# Tuning a minibinder against a mycothiol-dependent enzyme

How do you cover a patch of aromatic rings without burying the charged groups beside it unpaired? That is the problem at this site on a maleylpyruvate isomerase family mycothiol-dependent enzyme from Actinomycetota. Every structure and change in binding here is computed, not measured.

Target sequence: MVDPTEQYLENAARFSTVVRATEDWDAQSPCDDWKAREVVDHVVDTQRDFLATREADLGERPEGSPVEVWQRHLEGVQRLLEDRSLVTSRYDGYFGPTTVEETLATFYGFDLMVHRWDLGLSNGREITFEDAEMDALERDIGRFGPSLYSEGICKPPIEVPEGSSRQTRILGRLGRAT

Starting binder, 67 residues: MSPHLRYLLEERPPLFITMDVIGQMSDEELEEALRDLREIYARAPSEYVRRLIEMVEEQMRLKAEWR

Structure prediction before any mutation:
């Protein structure tokens, strides 16, 4: 297994690339309730909420443009990840014993991958997942199971044409049309 | 009702926060939450409350297995 901190930072770096390329922060995203800027708000705020439950204080929420908000957030998480005692301490997670860095790499890595696609599409960009990303997404969809499809979480799976690419099938399982 | 459950009912956070909050519950908190959720559902059925019941039940099963 790749080191959890390295995995999170790789996913975060890929998300950063799409954030920097985003020009229209008022564009509608694939998520009905979110414009492009709110995709970034969701990613930042859900990670901050998680870390707060672990008494891992990032300080004040960054303010500014979505690019500045994301960049300052990531800098805060990078500093937190240097506190090895804090981020490697074990606790009881929903699926069993885990750590902050493992949770950031798995749950929030999934969040970063899916919302990178959402953000890219909001501005007309086609995001392509690498094979390793598709492996992780498929594993996570399987692990989270029916909980993904509860009302108000993820739209129900959609049918995709026979012969669709692997990525199109994964996005369809997440309720995302291509 | 526990502060964890009150938070879930009031804030309706995203899935992963909901999972983390449920994971923080002790065995006693999970049992209390399940009783409270079932009472709430009986009075006012909703898909959200049904989902929380299912997640609390799954957490209790998972905890039994990992111990």
């Amino acid at each position: 297994m790749v080191d959890p901190t390295e995995q999170y930072l790789e996913n975060a770096a890929r998300f950063s690339t799409v954030v920097r390329a985003t020009e229209d922060w008022d564009a509608q995203s694939p998520c009905d309730d979110w414009k492009a800027r709110e995709v970034v708000d969701h990613v930042v705020d859900t990670q901050r909420d998680f870390l707060a439950t672990r008494e891992a204080d990032l300080g004040e929420r960054p303010e500014g443009s979505p690019v500045e908000v994301w960049q300052r957030h990531l800098e805060g998480v990078q500093r937190l990840l240097e506190d090895r005692s804090l981020v490697t301490s074990r606790y009881d997670g929903y699926f069993g014993p885990t750590t902050v860095e493992e949770t950031l790499a798995t749950f929030y890595g999934f969040d970063l991958m899916v919302h990178r696609w959402d953000l890219g599409l909001s501005n007309g960009r086609e995001i392509t997942f690498e094979d390793a990303e598709m492996d992780a997404l498929e594993r996570d969809i399987g692990r989270f199971g029916p909980s993904l499809y509860s009302e108000g979480i993820c739209k129900p799976p959609i049918e995709v044409p026979e012969g669709s690419s692997r990525q199109t099938r994964i996005l369809g399982r997440l309720g995302r049309a291509t | 009702m526990s502060p964890h459950l009150r938070y879930l009912l009031e804030e309706r956070p995203p899935l992963f926060i909901t999972m983390d909050v449920i994971g923080q519950m002790s065995d006693e908190e999970l049992e209390e939450a399940l009783r409270d959720l079932r009472e709430i559902y009986a009075r006012a059925p909703s898909e959200y409350v049904r989902r929380l019941i299912e997640m609390v039940e799954e957490q209790m099963r998972l905890k039994a297995e990992w111990r």

The binder uses two helices. Helix 2 lies across target Phe50, Phe107, Phe144 and their neighbors, while helix 4 runs along the target loop carrying Tyr94, Phe95 and Gly96. Each candidate is built from, and compared with, the best design so far, called the working design.

## Candidate 1

On a quick pass, Met19 to Thr, Met55 to Thr and Gln59 to Trp seem to hurt predicted binding badly. Met19 on helix 2 originally sits among target Tyr94, Phe95, Phe107 and Phe144, and the other two meet Tyr94 from helix 4. Threonine may be too short for that cluster, but the variant has no reliable pose to check.

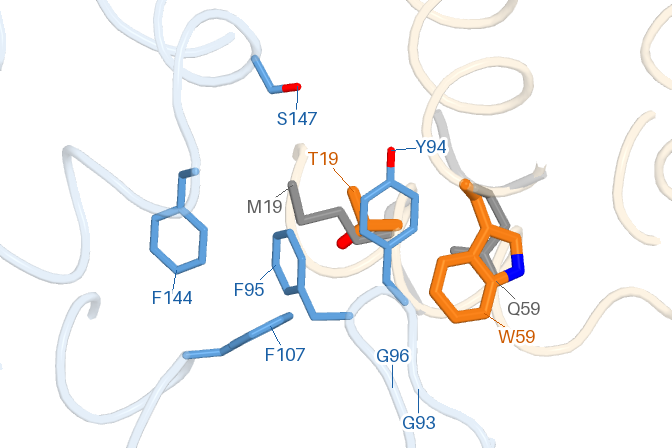
Met19 to Thr and Gln59 to Trp laid onto the earlier pose, with old side chains gray, new ones orange, and target residues including Tyr94, Phe95 and Phe107 blue. Throughout, dashed lines are the polar contacts of just the one model drawn; a bond that most other predictions lack is treated as absent in the text.

## Candidate 2

Looking at Phe16 to Ile, Gln24 to Arg and Glu47 to Gln, the computed verdict is strongly unfavorable. Phe16 on helix 2 nestles against target Phe107, Tyr108, Phe110 and Phe144, whereas the other two only graze the target. The lost ring is my main suspect, though the variant cannot be placed with confidence.

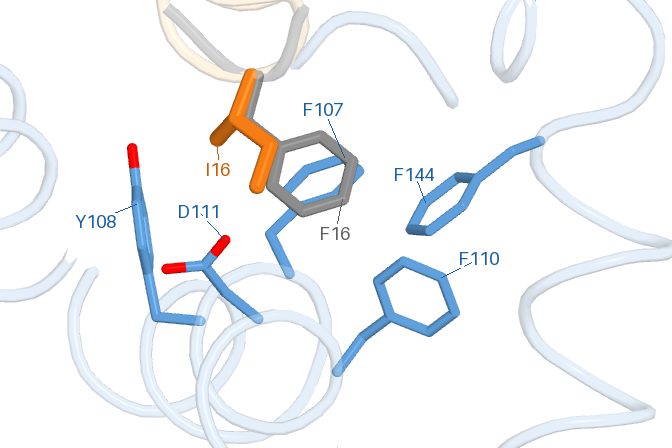
Phe16 to Ile beside target Phe107, Tyr108, Phe110 and Phe144.

## Candidate 3

One would expect Met19 to Tyr with Trp66 to His to bind about as tightly as the working design. Tyrosine keeps all four of methionine's aromatic partners, so a ring apparently fits. At the end of helix 4, histidine only brushes target Phe95, where tryptophan rests on both Phe95 and Gly96. Neither mutation is kept.

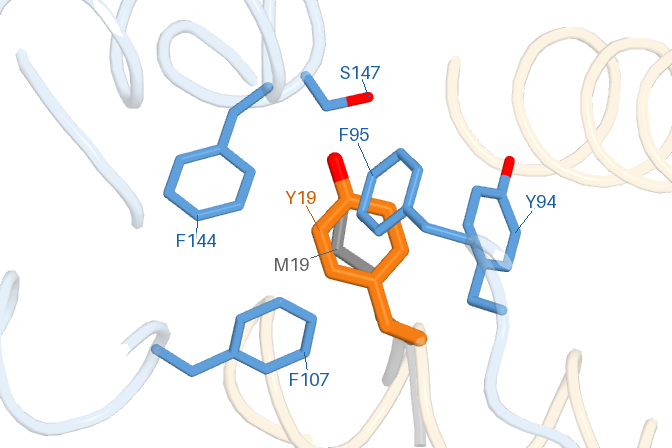
Met19 to Tyr among target Tyr94, Phe95, Phe107 and Phe144.

## Candidate 4

Trp66 to Arg, alone, gives a predicted gain in affinity. Arginine stays against target Gly96 but gives up tryptophan's packing on Phe95, so the contacts don't explain the gain. Arg66 joins the working design.

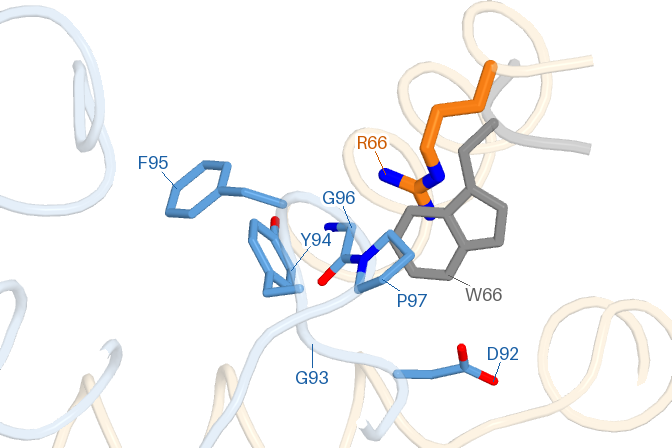
Trp66 to Arg by the target loop around Phe95 and Gly96.

## Candidate 5

Carrying Gln59 to Thr, Leu62 to Lys and Arg66 to Trp, the binder is predicted to attach less firmly. Tryptophan regains target Phe95, but position 59 loosens from target Tyr94, and position 62, also on helix 4, from both rings. Binder Met55 and Glu58 lose their Tyr94 contacts too. New helix 2 contacts apparently cannot offset the looser loop and the reversal of Arg66.

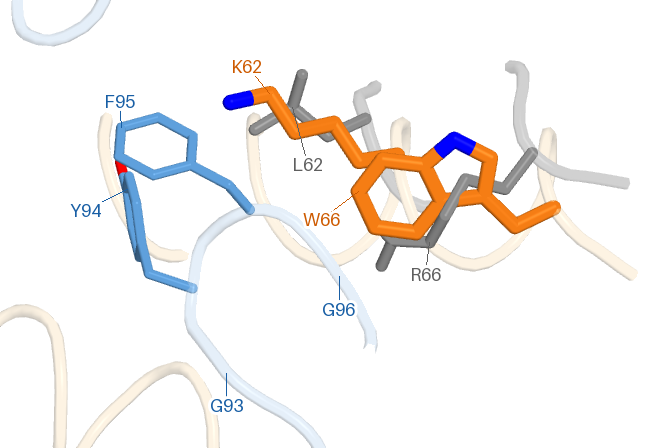
Arg66 to Trp and Leu62 to Lys near target Tyr94, Phe95 and Gly96.

## Candidate 6

At first glance, Leu15 to Phe, Gly23 to Asp and Leu62 to Ala seem very damaging to modelled binding. In the working design, Leu15 on helix 2 touches target Ser147 and Ile153, Gly23 skims the Tyr94 loop, and Leu62 covers Tyr94 and Phe95. Crowding on helix 2 and a gap on helix 4 are both plausible, but no trustworthy pose emerges to separate them.

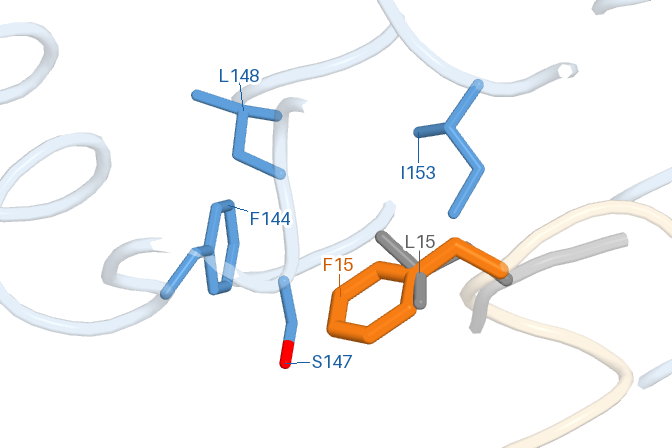
Leu15 to Phe near target Ser147, Leu148 and Ile153.

## Candidate 7

For Phe16 to Tyr, Arg51 to Lys and Leu62 to Pro, the predicted verdict is very unfavorable. Tyr16 hydrogen-bonds to target Asp111 but leaves Phe107 and Tyr108. Lys51 on helix 4 keeps target Ser150 and bonds to the Ser147 backbone, while Pro62 has no lasting contact. The pose shifts, taking binder Ile17 off target Asp49 and Phe50. Either the added hydroxyl or a helix-disrupting proline could be responsible.

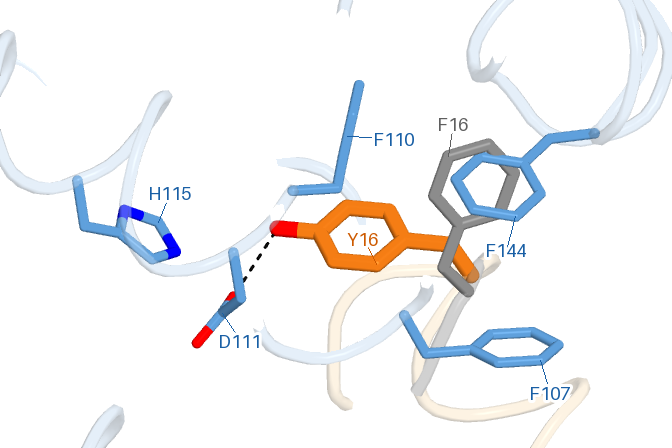
Phe16 to Tyr near target Phe110, Asp111 and Phe144, with the old binder laid onto the new pose.

## Candidate 8

With Pro14 to Gly and Gln59 to Asn, one would expect tighter binding. The shorter amide still packs on target Tyr94 and now hydrogen-bonds to its backbone. Binder Glu58 also gains a bond to Tyr94, and binder Leu15 reaches target Leu148. Position 14, in a loop, hardly meets the target either way, though glycine might let helix 2 settle. Both mutations carry forward and share the credit.

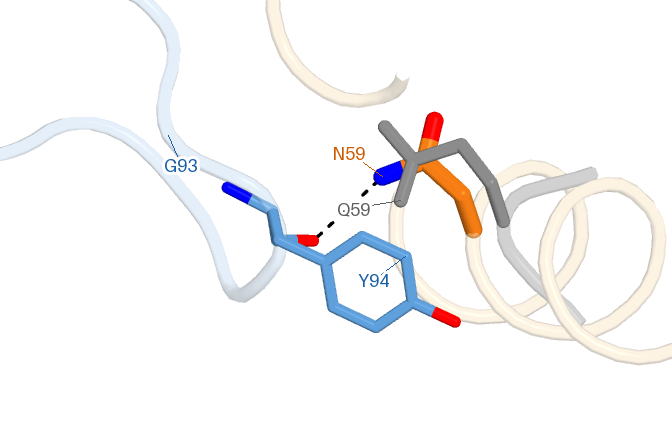
Gln59 to Asn beside target Gly93 and Tyr94.

## Candidate 9

The variant with Ile17 to Lys, Arg51 to Lys and Asn59 to Leu shows a large loss in computed affinity. Position 17 trades packing on target Asp49 and Phe50 for hydrogen bonds to Thr53 and the Asp49 backbone. Lys51 lacks arginine's salt bridge to target Glu151, and leucine's side chain cannot bond to target Tyr94. The new polar contacts presumably don't repay those losses.

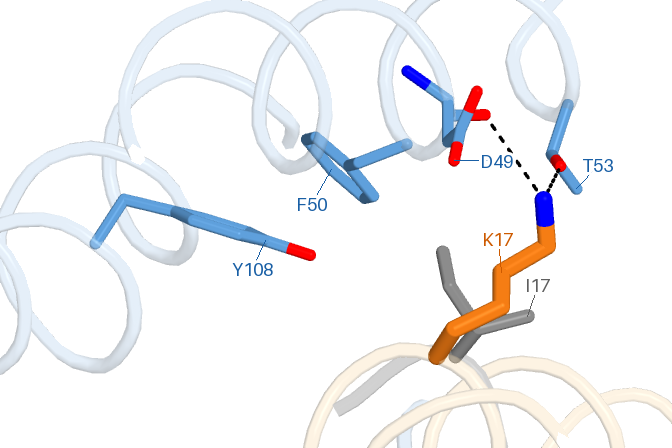
Ile17 to Lys near target Asp49, Phe50 and Thr53.

## Candidate 10

With Met19 to Trp, Asp20 to Asn and Asn59 to Leu, the binder is expected to attach far less firmly. Tryptophan touches target Ser147 in place of Phe107, perhaps because it is too bulky to seat properly. Asn20 keeps the hydrogen bond to target Thr53 and touches Phe50, while Leu59 again forfeits the bond to target Tyr94.

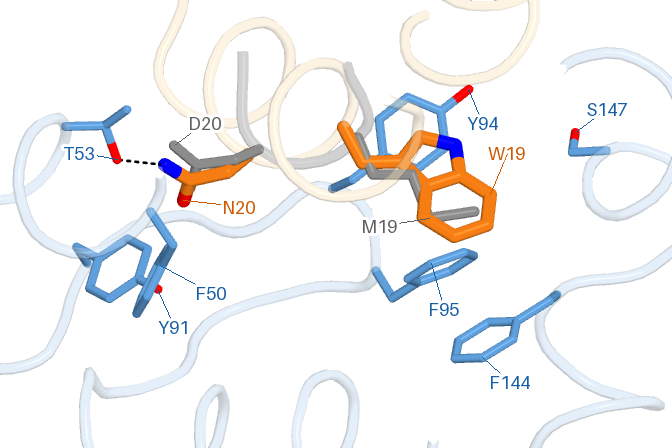
Met19 to Trp and Asp20 to Asn with target Phe50, Thr53, Tyr94 and Phe144.

## Candidate 11

A quick look at Arg51 to Asp with Arg66 to Met suggests little change in predicted binding. Position 51 swaps its salt bridge with target Glu151 for a bond to that residue's backbone. Met66 stays on target Gly96 but lacks the bond arginine now makes to the Phe95 backbone. Neither arginine looks essential, though both stay in the working design.

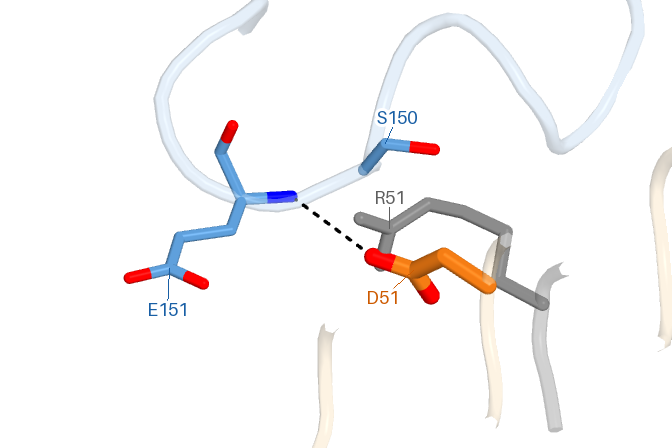
Arg51 to Asp beside target Ser150 and Glu151.

## Candidate 12

Looking at Gln24 to Asp, the modelled verdict is neutral. This helix 2 position goes from grazing target Arg54 and Asp92 to a salt bridge with Arg54, and binder Asp20 forms one too. Such ion pairs may only just repay the cost of shedding water. The mutation is dropped.

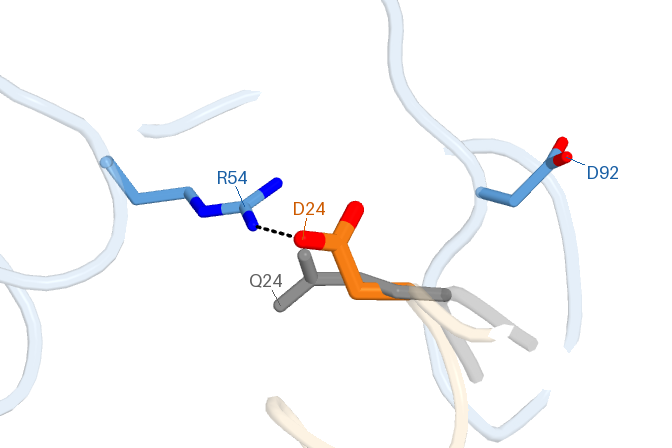
Gln24 to Asp near target Arg54 and Asp92.

## Candidate 13

One would expect Tyr48 to His with Met55 to Leu to leave binding about the same. Leucine preserves the packing on target Tyr94 and the backbone hydrogen bond, which needs no particular side chain. His48 on helix 4 loses tyrosine's contact with target Glu151, apparently a minor one. The working design stands.

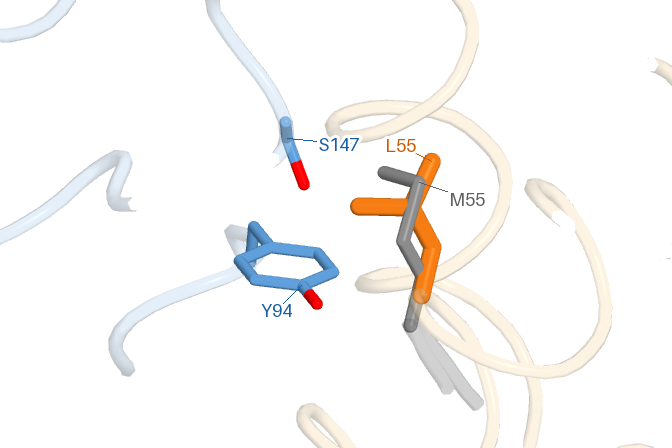
Met55 to Leu with target Tyr94 and Ser147.

## Candidate 14

Met19 to Glu, Tyr48 to Asp and Arg51 to Gln bring a steep predicted loss in affinity. No dependable pose results. Since positions 48 and 51, near target Glu151, tolerate other replacements, the likeliest cause is a charge at position 19, where methionine sits among four rings.

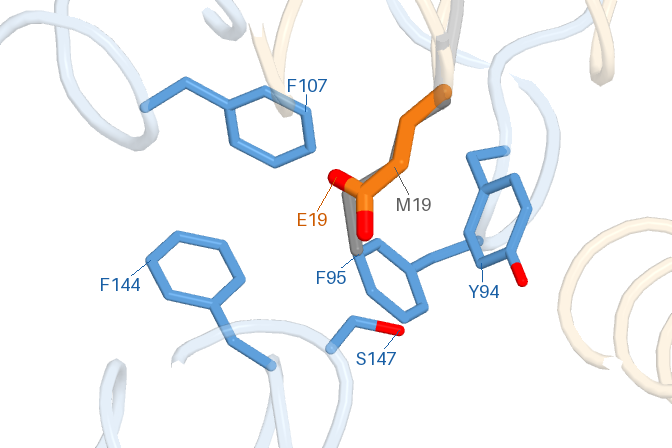
Met19 to Glu among target Tyr94, Phe95, Phe107 and Phe144.

## Candidate 15

Carrying Met19 to Phe, Asp20 to Val and Gln24 to Glu, the binder is predicted to attach more firmly. Phe19 meets the same four target rings with a rigid ring of its own. Val20 exchanges a hydrogen bond to target Thr53 for packing on Phe50, and Glu24 forms a salt bridge with target Arg54. A similar bridge is neutral in candidate 12, so I suspect the nonpolar pair, though nothing isolates it. All three are kept.

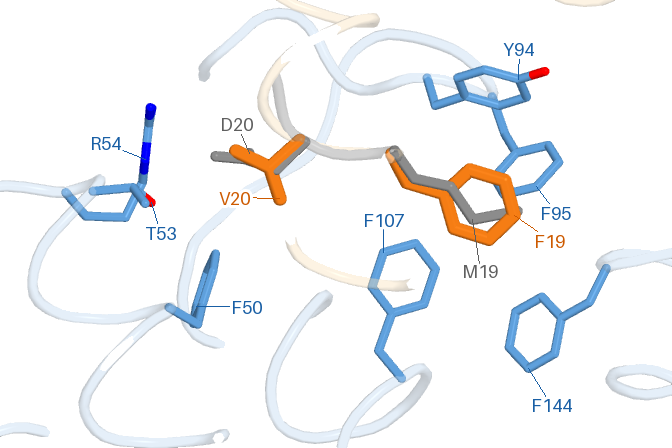
Met19 to Phe and Asp20 to Val with target Phe50, Tyr94, Phe95, Phe107 and Phe144.

## Candidate 16

On a first pass, Glu24 to Tyr with Asn59 to Val seems to hurt computed binding severely. Tyrosine cannot form the salt bridge to target Arg54, nor valine the side-chain bond to the backbone of target Tyr94. Without a credible pose, the blame stays unassigned.

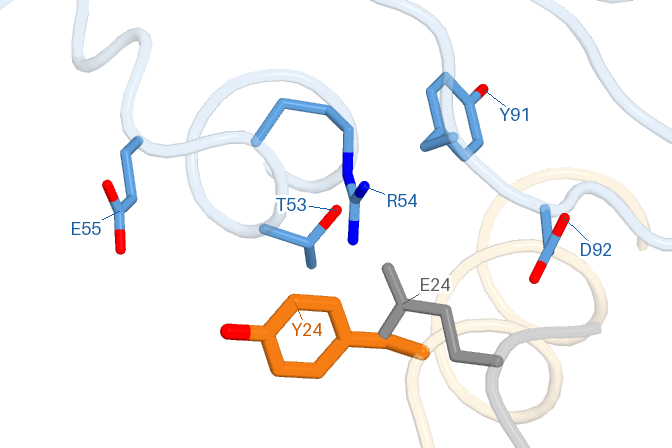
Glu24 to Tyr near target Thr53, Arg54 and Asp92.

## Candidate 17

For Phe19 to Ile alone, the predicted verdict is strongly unfavorable. Isoleucine keeps three target rings but misses Phe95, and binder Met55 stops packing on target Tyr94 and Ser147. Being hydrophobic seems insufficient here, and a short, branched side chain probably fills the space poorly.

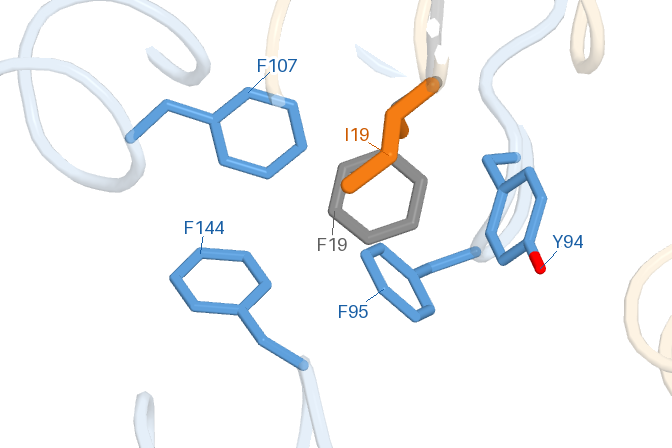
Phe19 to Ile among target Tyr94, Phe95, Phe107 and Phe144.

## What this target wants

The best design is candidate 15, predicted to bind far better than the start. Its changed residues are Gly14, Phe19, Val20, Glu24, Asn59 and Arg66.

Final sequence: MSPHLRYLLEERPGLFITFVVIGEMSDEELEEALRDLREIYARAPSEYVRRLIEMVEENMRLKAERR

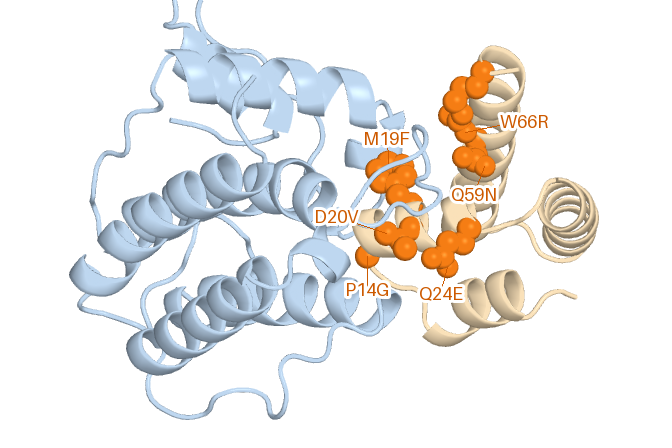
The final complex, with the target pale blue, the binder pale orange and side chains that differ from the start as orange spheres.

On binder helix 2, the predictions favor a nonpolar face: Phe16 and Phe19 in the target's aromatic cluster, flanked by Leu15, Ile17 and Val20. Position 19 also appears to accept methionine or tyrosine.

On helix 4, they favor enclosing target Tyr94 with methionine or leucine at 55, Glu58, a hydrogen-bonding Asn59 and Leu62. Arginine is preferred to tryptophan at 66. Binder positions 48 and 51 look more forgiving, and a salt bridge from position 24 seems to add little alone.

The clearest thing to avoid is isoleucine at 19. Combined mutations also argue, less directly, against threonine, glutamate or tryptophan there, lysine at 17, and replacing Phe16, Asn59 or Leu62.